A strip of greasy side chains beside an exposed strand edge, with a charged helix nearby, asks a binder to bury hydrocarbon while satisfying backbone groups and charges. Such was the site on Immunity protein 53 from Flavobacteriales, and the binder was a nanobody. Every structure and change in binding described here was computed, not measured.

Target: MEIIDWIQDWFKGNCDGEWEQREAIQITTSDNPGWELEIDVSNTSLAMITIPWILNENSKDDWYGVKIENQRFSASGDAGKLKFLLGLFRETVEKIEGMDA

Starting nanobody, numbered sequentially rather than by an antibody scheme: DVQLVESGGGLVQPGGSLRLSCAASGFTFSDYDMGWFRQAPGKEREFIGAIDNGGWLPFYAVSEWGRFTISRDNSKNTLYLQMNSLRPEDTAVYYCAARPSSSTSGRKRFDYWGQGTLVTVSS

Co-folded model of the target and the binder:
């Protein structure tokens, strides 16, 4: 499934009449330049986990970072990373939602 | 023959620290996500945290935030759990577990389990 289709389906499945009215997904640009992705995960299985801030930096023009804290998924990357950041969110969701003890 | 062997368990005083290790064999360690679970007497098994096959993405149960750190060393086929600020409520058998990375099968559950190592935090 293409990443835009996936995020649309995920968003639709998460709507409950209130969550989506509080800027649940935000994509903004930064002055690095780059992208910032913020997702409210309070009504998801990701609400039960944390990810510490992780920076993966190969160069000034090739980097990204991610965390989950306070029930928010936060990710940032260089100007070429928008699709990658969405893919990172999908990967995180899929790793957590399938987890079996 | 897949084996996961936990070590480093024992008796520790409240407020203390302990480092658990899990030695893996019988599979390509770097193709597997690894996790830590625990089970206290009379309770259901509880997720502690996990780390991806490459060792770059640890994630933790919210209840353990800030006290426990998961790492792995793929050159030594070993998973680690550093536990700090231990409390009597942390007394349990601790298990390491392995699952294939998600790219190969779509399976998300942990297939392989160790025998466990007992951690006792005395009050």
């Amino acid at each position: 499934m293409e990443i835009i289709d996936w995020i649309q389906d995920w968003f639709k499945g998460n709507c409950d009449g209130e969550w989506e009215q509080r800027e649940a997904i935000q994509i903004t640009t930064s002055d690095n330049p780059g992208w910032e992705l913020e997702i409210d995960v309070s009504n998801t299985s990701l609400a039960m986990i944390t990810i510490p801030w992780i920076l993966n930096e190969n160069s000034k023009d090739d980097w990204y970072g991610v965390k989950i804290e306070n029930q928010r998924f936060s990710a940032s990357g260089d100007a070429g990373k928008l699709k990658f950041l969405l893919g990172l969110f999908r990967e995180t969701v899929e790793k957590i939602e399938g987890m079996d003890a | 023959d897949v084996q996961l062997v936990e070590s480093g368990g024992g008796l520790v005083q409240p407020g203390g620290s302990l480092r658990l290790s899990c030695a893996a064999s019988g599979f390509t360690f770097s193709d597997y996500d690894m996790g830590w679970f625990r089970q206290a007497p009379g309770k259901e098994r509880e997720f502690i945290g996990a780390i991806d096959n490459g060792g770059w993405l640890p994630f933790y149960a919210v209840s353990e935030w800030g006290r426990f750190t998961i790492s792995r060393d793929n050159s030594k086929n070993t998973l680690y759990l550093q536990m700090n600020s231990l409390r009597p409520e942390d007394t349990a058998v601790y298990y390491c577990a392995a699952r294939p990375s998600s790219s190969t099968s779509g399976r998300k559950r942990f297939d392989y389990w160790g025998q466990g190592t007992l951690v006792t935090v005395s009050s």

In the starting model, the binder's CDR2 residues Trp56 to Phe59 covered the hydrophobic strip, while its Tyr60 and Val62 formed backbone hydrogen bonds with target Thr50 and Met48. Asp33 in CDR1 made a salt bridge with target Lys95, and CDR3 lay against the end of that helix. Each round mutated the incumbent, the best binder so far.

Round 1 changed tryptophan 56 to serine, phenylalanine 59 to glutamine and arginine 109 to asparagine, which was predicted to leave a far poorer binder than the incumbent. No reliable pose emerged. Plausibly, the polar replacements could not sustain the rings' hydrophobic contacts or the salt bridge from CDR3's Arg109 to target Asp100.

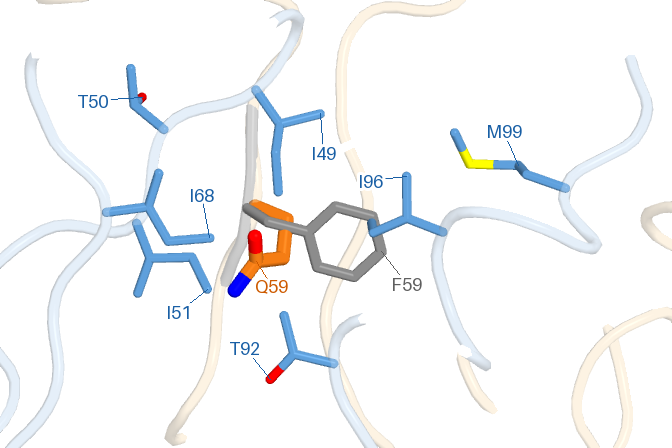
Phenylalanine 59 (old, gray) to glutamine (new, orange), overlaid on the earlier pose, with target Ile49, Ile51, Ile96 and Met99 in blue. These views use one predicted model apiece and draw its polar contacts as dashes; some don't hold up in repeat predictions, and the text doesn't count them.

Given leucine 57 to methionine in round 2, the binder seemed likely to bind about as well as the incumbent, which stayed. The longer side chain kept target Ile51 and reached Ile54, but binder Pro58 lost Ile54, suggesting that contacts were merely traded.

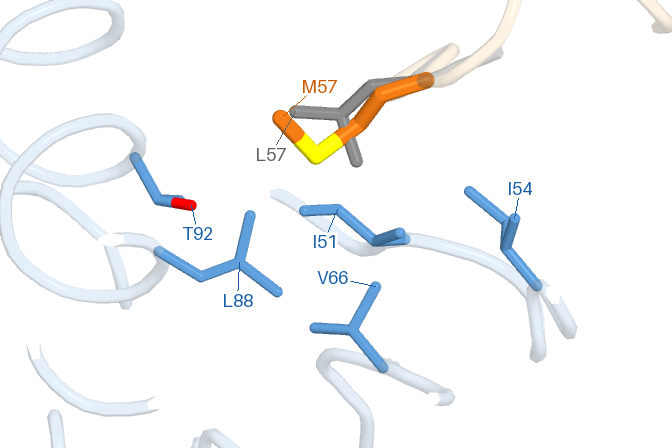
Leucine 57 to methionine, near target Ile51 and Ile54.

For round 3's tryptophan 56 to serine, phenylalanine 59 to histidine and arginine 99 to lysine, the computed effect was strongly unfavorable. The variant could not be placed with confidence. Phe59 had nestled among target Ile49, Ile51, Ile96 and Met99, where a smaller, polar ring may fit poorly, though its share of the loss was not isolated.

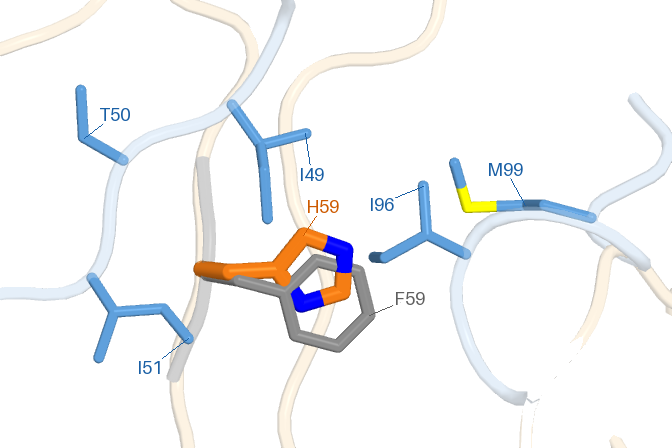
Phenylalanine 59 to histidine, overlaid on the earlier pose, near target Ile49, Ile51, Ile96 and Met99.

In round 4, aspartate 52 to glutamate, tryptophan 56 to phenylalanine and proline 58 to arginine appeared to leave predicted binding about unchanged, and were not kept. Phe56 exchanged target Leu88 for a patch including Ile54 and Tyr64. Any benefit may have been cancelled elsewhere in CDR2, as Glu52 approached the target's negative Glu91 and Arg58 gave up proline's snug fit.

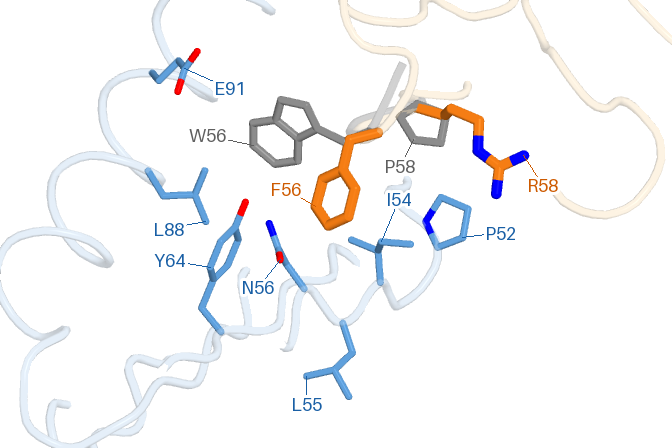
Tryptophan 56 to phenylalanine and proline 58 to arginine, near target Pro52, Ile54 and Tyr64.

Round 5 evaluated lysine 108 to arginine in CDR3, and the prediction was roughly neutral. Lysine had rested on target Gly98, whereas arginine sat near the similarly positive Lys95, offering no evident advantage. The incumbent stayed.

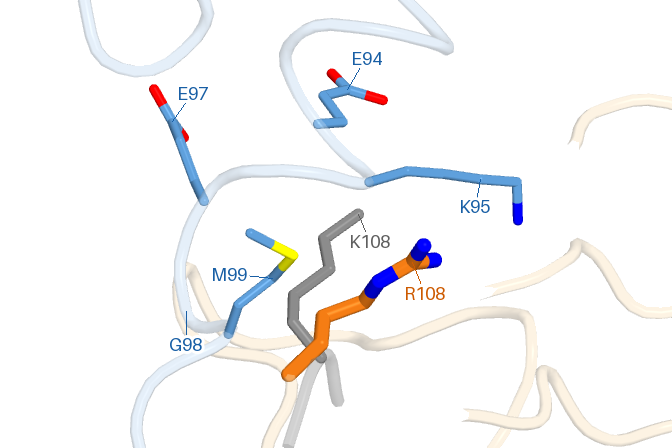
Lysine 108 to arginine, near target Lys95 and Gly98.

Against the incumbent, round 6's proline 58 to serine, phenylalanine 59 to methionine and arginine 109 to tyrosine were predicted to make a poorer binder. The old residues had supplied hydrophobic packing and a salt bridge, but the new pose was too uncertain to show what replaced them.

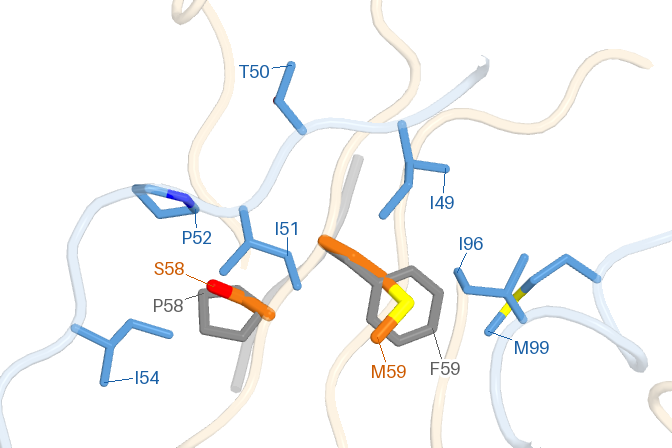
Phenylalanine 59 to methionine and proline 58 to serine, near target Ile49, Ile51 and Pro52.

With leucine 57 to valine alone, the round 7 binder was expected to bind far worse. Leucine had leaned on target Ile51, and the variant had no trustworthy pose. Since methionine was tolerated, valine may have been too short, or branched too close to the backbone.

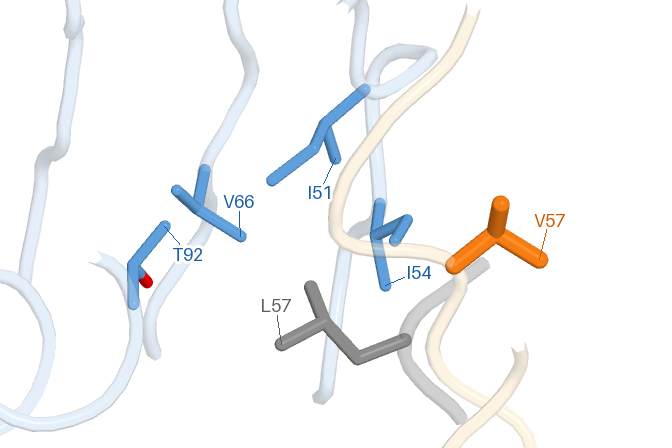
Leucine 57 to valine, overlaid on the earlier pose, near target Ile51 and Ile54.

Round 8 combined tryptophan 56 to isoleucine, arginine 99 to glutamine and lysine 108 to arginine, and the modelled effect was strongly unfavorable. The original residues had touched target Leu88, Lys95 and Gly98, respectively. Without a dependable new pose, contacts could not explain the loss.

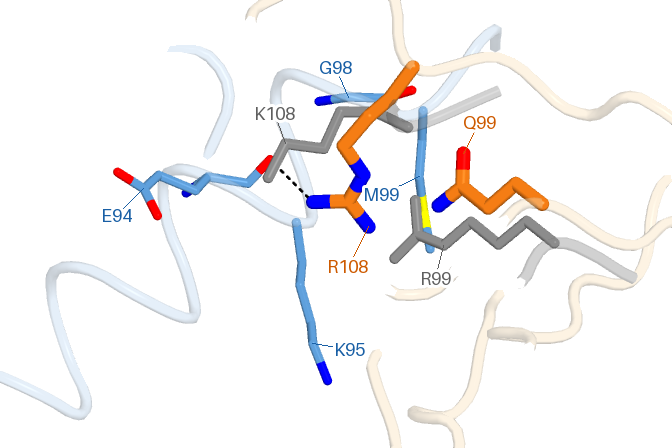
Lysine 108 to arginine and arginine 99 to glutamine, near target Lys95, Gly98 and Met99.

In round 9, tryptophan 56 to isoleucine by itself appeared to improve predicted binding, and the variant became the incumbent. Tryptophan had lain against target Leu88, while isoleucine only grazed Ile54, Asn56 and Tyr64, so the contacts did not account for the gain. A mutation from a losing combination could still be worth testing alone.

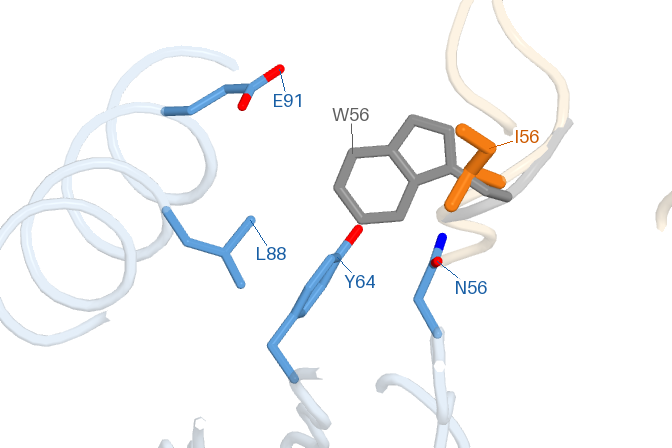
Tryptophan 56 to isoleucine, near target Asn56, Tyr64 and Leu88.

The round 10 binder, bearing arginine 99 to glutamine, was predicted to engage the target less tightly than the new incumbent. Arg99 in CDR3 had hydrogen-bonded to the backbone of target Lys95, despite their like charges. Glutamine only brushed Lys95, Gly98 and Met99, so losing the bond may have outweighed relieving the repulsion.

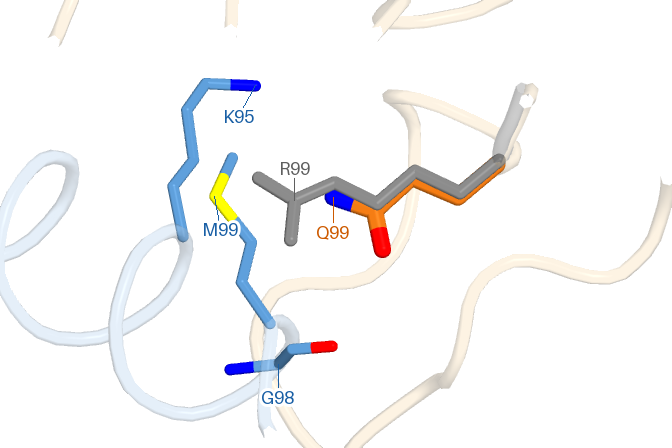
Arginine 99 to glutamine, near target Lys95, Gly98 and Met99.

Round 11 assessed aspartate 52 to tryptophan, lysine 108 to histidine and arginine 109 to leucine, and the computed verdict was unfavorable. Where contact had been faint, Trp52 now pressed on target Lys95 and Leu109 made a backbone hydrogen bond with Gly98. However, His108 lost lysine's contacts with target Glu94 and Glu97, and binder Leu57 slid off Ile51, possibly costing more than was gained.

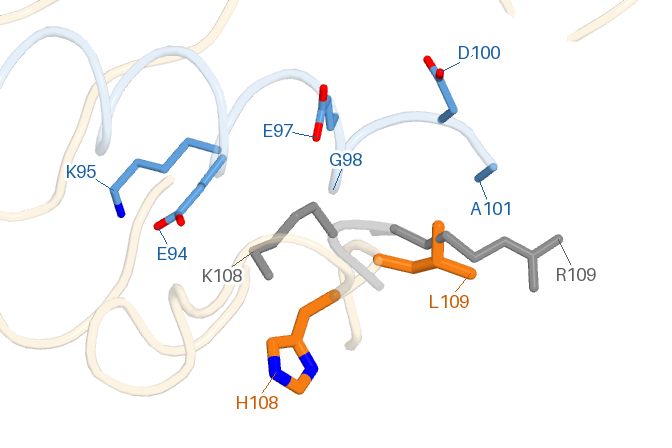
Lysine 108 to histidine and arginine 109 to leucine, near target Glu94, Glu97, Gly98 and Ala101.

In round 12, aspartate 33 to glutamine, leucine 57 to isoleucine and serine 103 to lysine were predicted to yield a far poorer binder. Ile57 kept target Ile51, and position 103 in CDR3 made no lasting contact before or after. Losing Asp33's salt bridge to target Lys95 was a plausible cause, although binder Asp52 formed one instead.

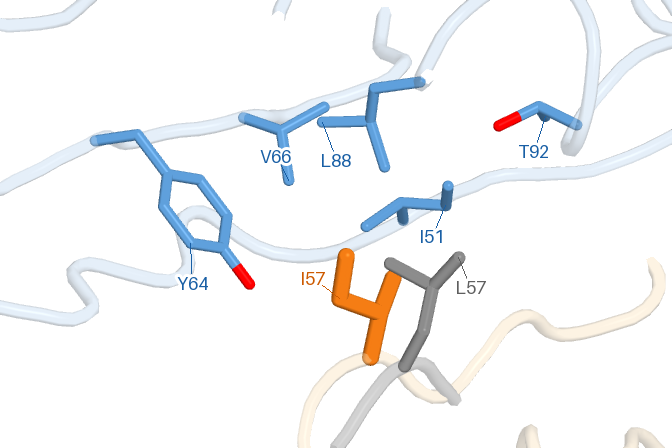
Leucine 57 to isoleucine, near target Ile51 and Val66.

Given lysine 108 to arginine in round 13, now alongside Ile56, the binder was expected to bind much as before, and the incumbent stayed. The side chain left target Glu94 and Glu97 for the vicinity of Lys95, a seemingly poor electrostatic exchange that carried no clear penalty.

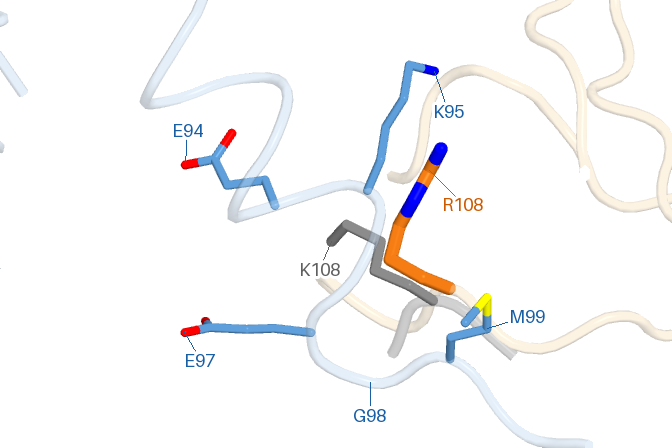
Lysine 108 to arginine, near target Glu94, Lys95 and Glu97.

For round 14's isoleucine 56 to threonine, arginine 99 to lysine and arginine 109 to glutamine, the predicted effect was unfavorable. Positions 56 and 109 remained in glancing contact. Lys99 settled against target Met99 without arginine's hydrogen bond to Lys95, hinting that positive charge alone was no substitute.

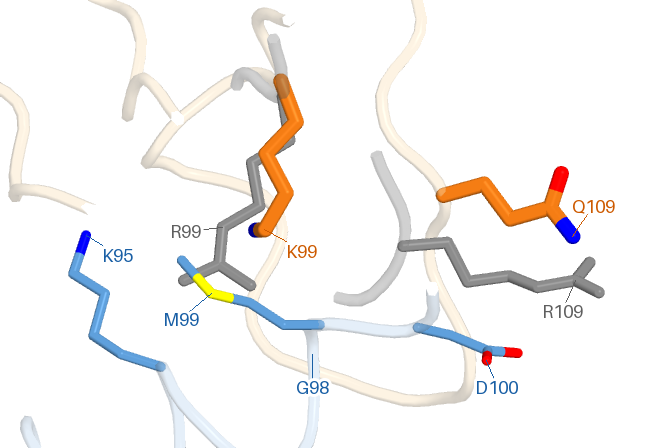
Arginine 99 to lysine and arginine 109 to glutamine, near target Lys95, Met99 and Asp100.

In round 15, arginine 99 to glutamine, serine 105 to glycine and phenylalanine 110 to leucine, all in CDR3, appeared to improve modelled binding greatly and were carried forward. Gln99 hydrogen-bonded to the backbone of both target Lys95 and Met99, free of arginine's repulsion. Leu110 kept phenylalanine's contact with target Met99, which gained binder Phe37 and Ala50 as neighbors while losing Phe59. Position 105 still made no steady contact.

Glutamine alone had lost in round 10, so the smaller leucine or flexible glycine may have let it settle differently. Neither was tested separately, and the credit belonged to the combination.

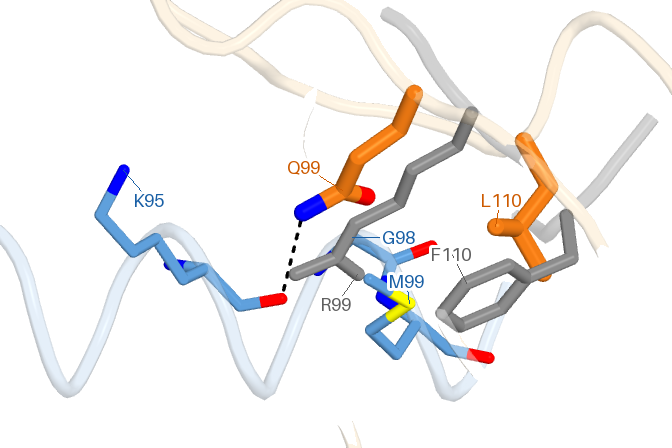
Arginine 99 to glutamine and phenylalanine 110 to leucine, near target Lys95, Gly98 and Met99.

The round 16 binder, bearing glutamine 99 to phenylalanine, lysine 108 to arginine and leucine 110 to phenylalanine, was predicted to hold the target far less tightly than the incumbent. Phe99 still touched target Met99, but its ring could not replace glutamine's hydrogen bonds. Arg108 and Phe110 lost steady contact with target Lys95 and Met99, respectively, suggesting that CDR3 had loosened.

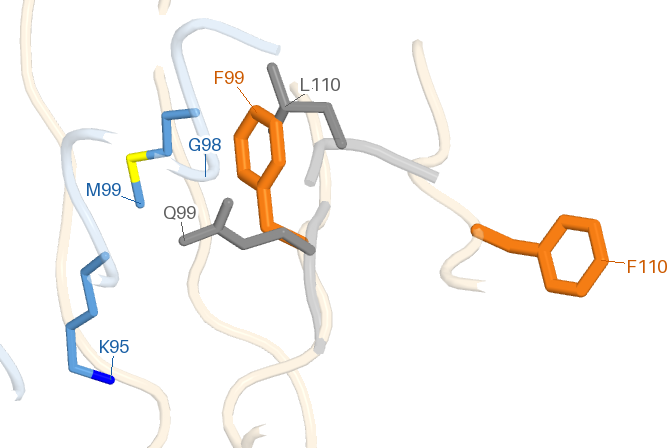
Glutamine 99 to phenylalanine and leucine 110 to phenylalanine, near target Lys95, Gly98 and Met99.

The best design came from round 15 and was predicted to bind far better than the start, with a confidently modelled interface. It carried tryptophan 56 to isoleucine, arginine 99 to glutamine, serine 105 to glycine and phenylalanine 110 to leucine.

Final nanobody: DVQLVESGGGLVQPGGSLRLSCAASGFTFSDYDMGWFRQAPGKEREFIGAIDNGGILPFYAVSEWGRFTISRDNSKNTLYLQMNSLRPEDTAVYYCAAQPSSSTGGRKRLDYWGQGTLVTVSS

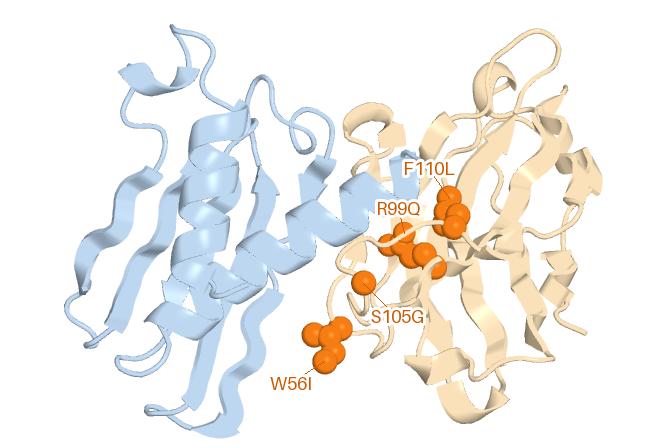
The final complex, with the target pale blue, the binder pale orange and the side chains that differ from the start as orange spheres.

The predictions favored a binder that covered the target's hydrophobic strip with Leu57, Pro58 and Phe59 and paired with its strand edge through the backbones of Tyr60 and Val62. Position 57 accepted leucine or methionine, and position 56 did better with isoleucine than tryptophan. At the helix, they favored acidic Asp33 facing target Lys95, nonpolar Phe37, Phe47, Ala50 and Leu110 around target Met99, and a side chain at binder position 99 that hydrogen-bonded to the target backbone. Glutamine served best there when accompanied by Gly105 and Leu110.

They disfavored valine at 57 and glutamine at 99 without those partners. Replacing Phe59 or Asp33 also looked risky, although both were changed only alongside other residues.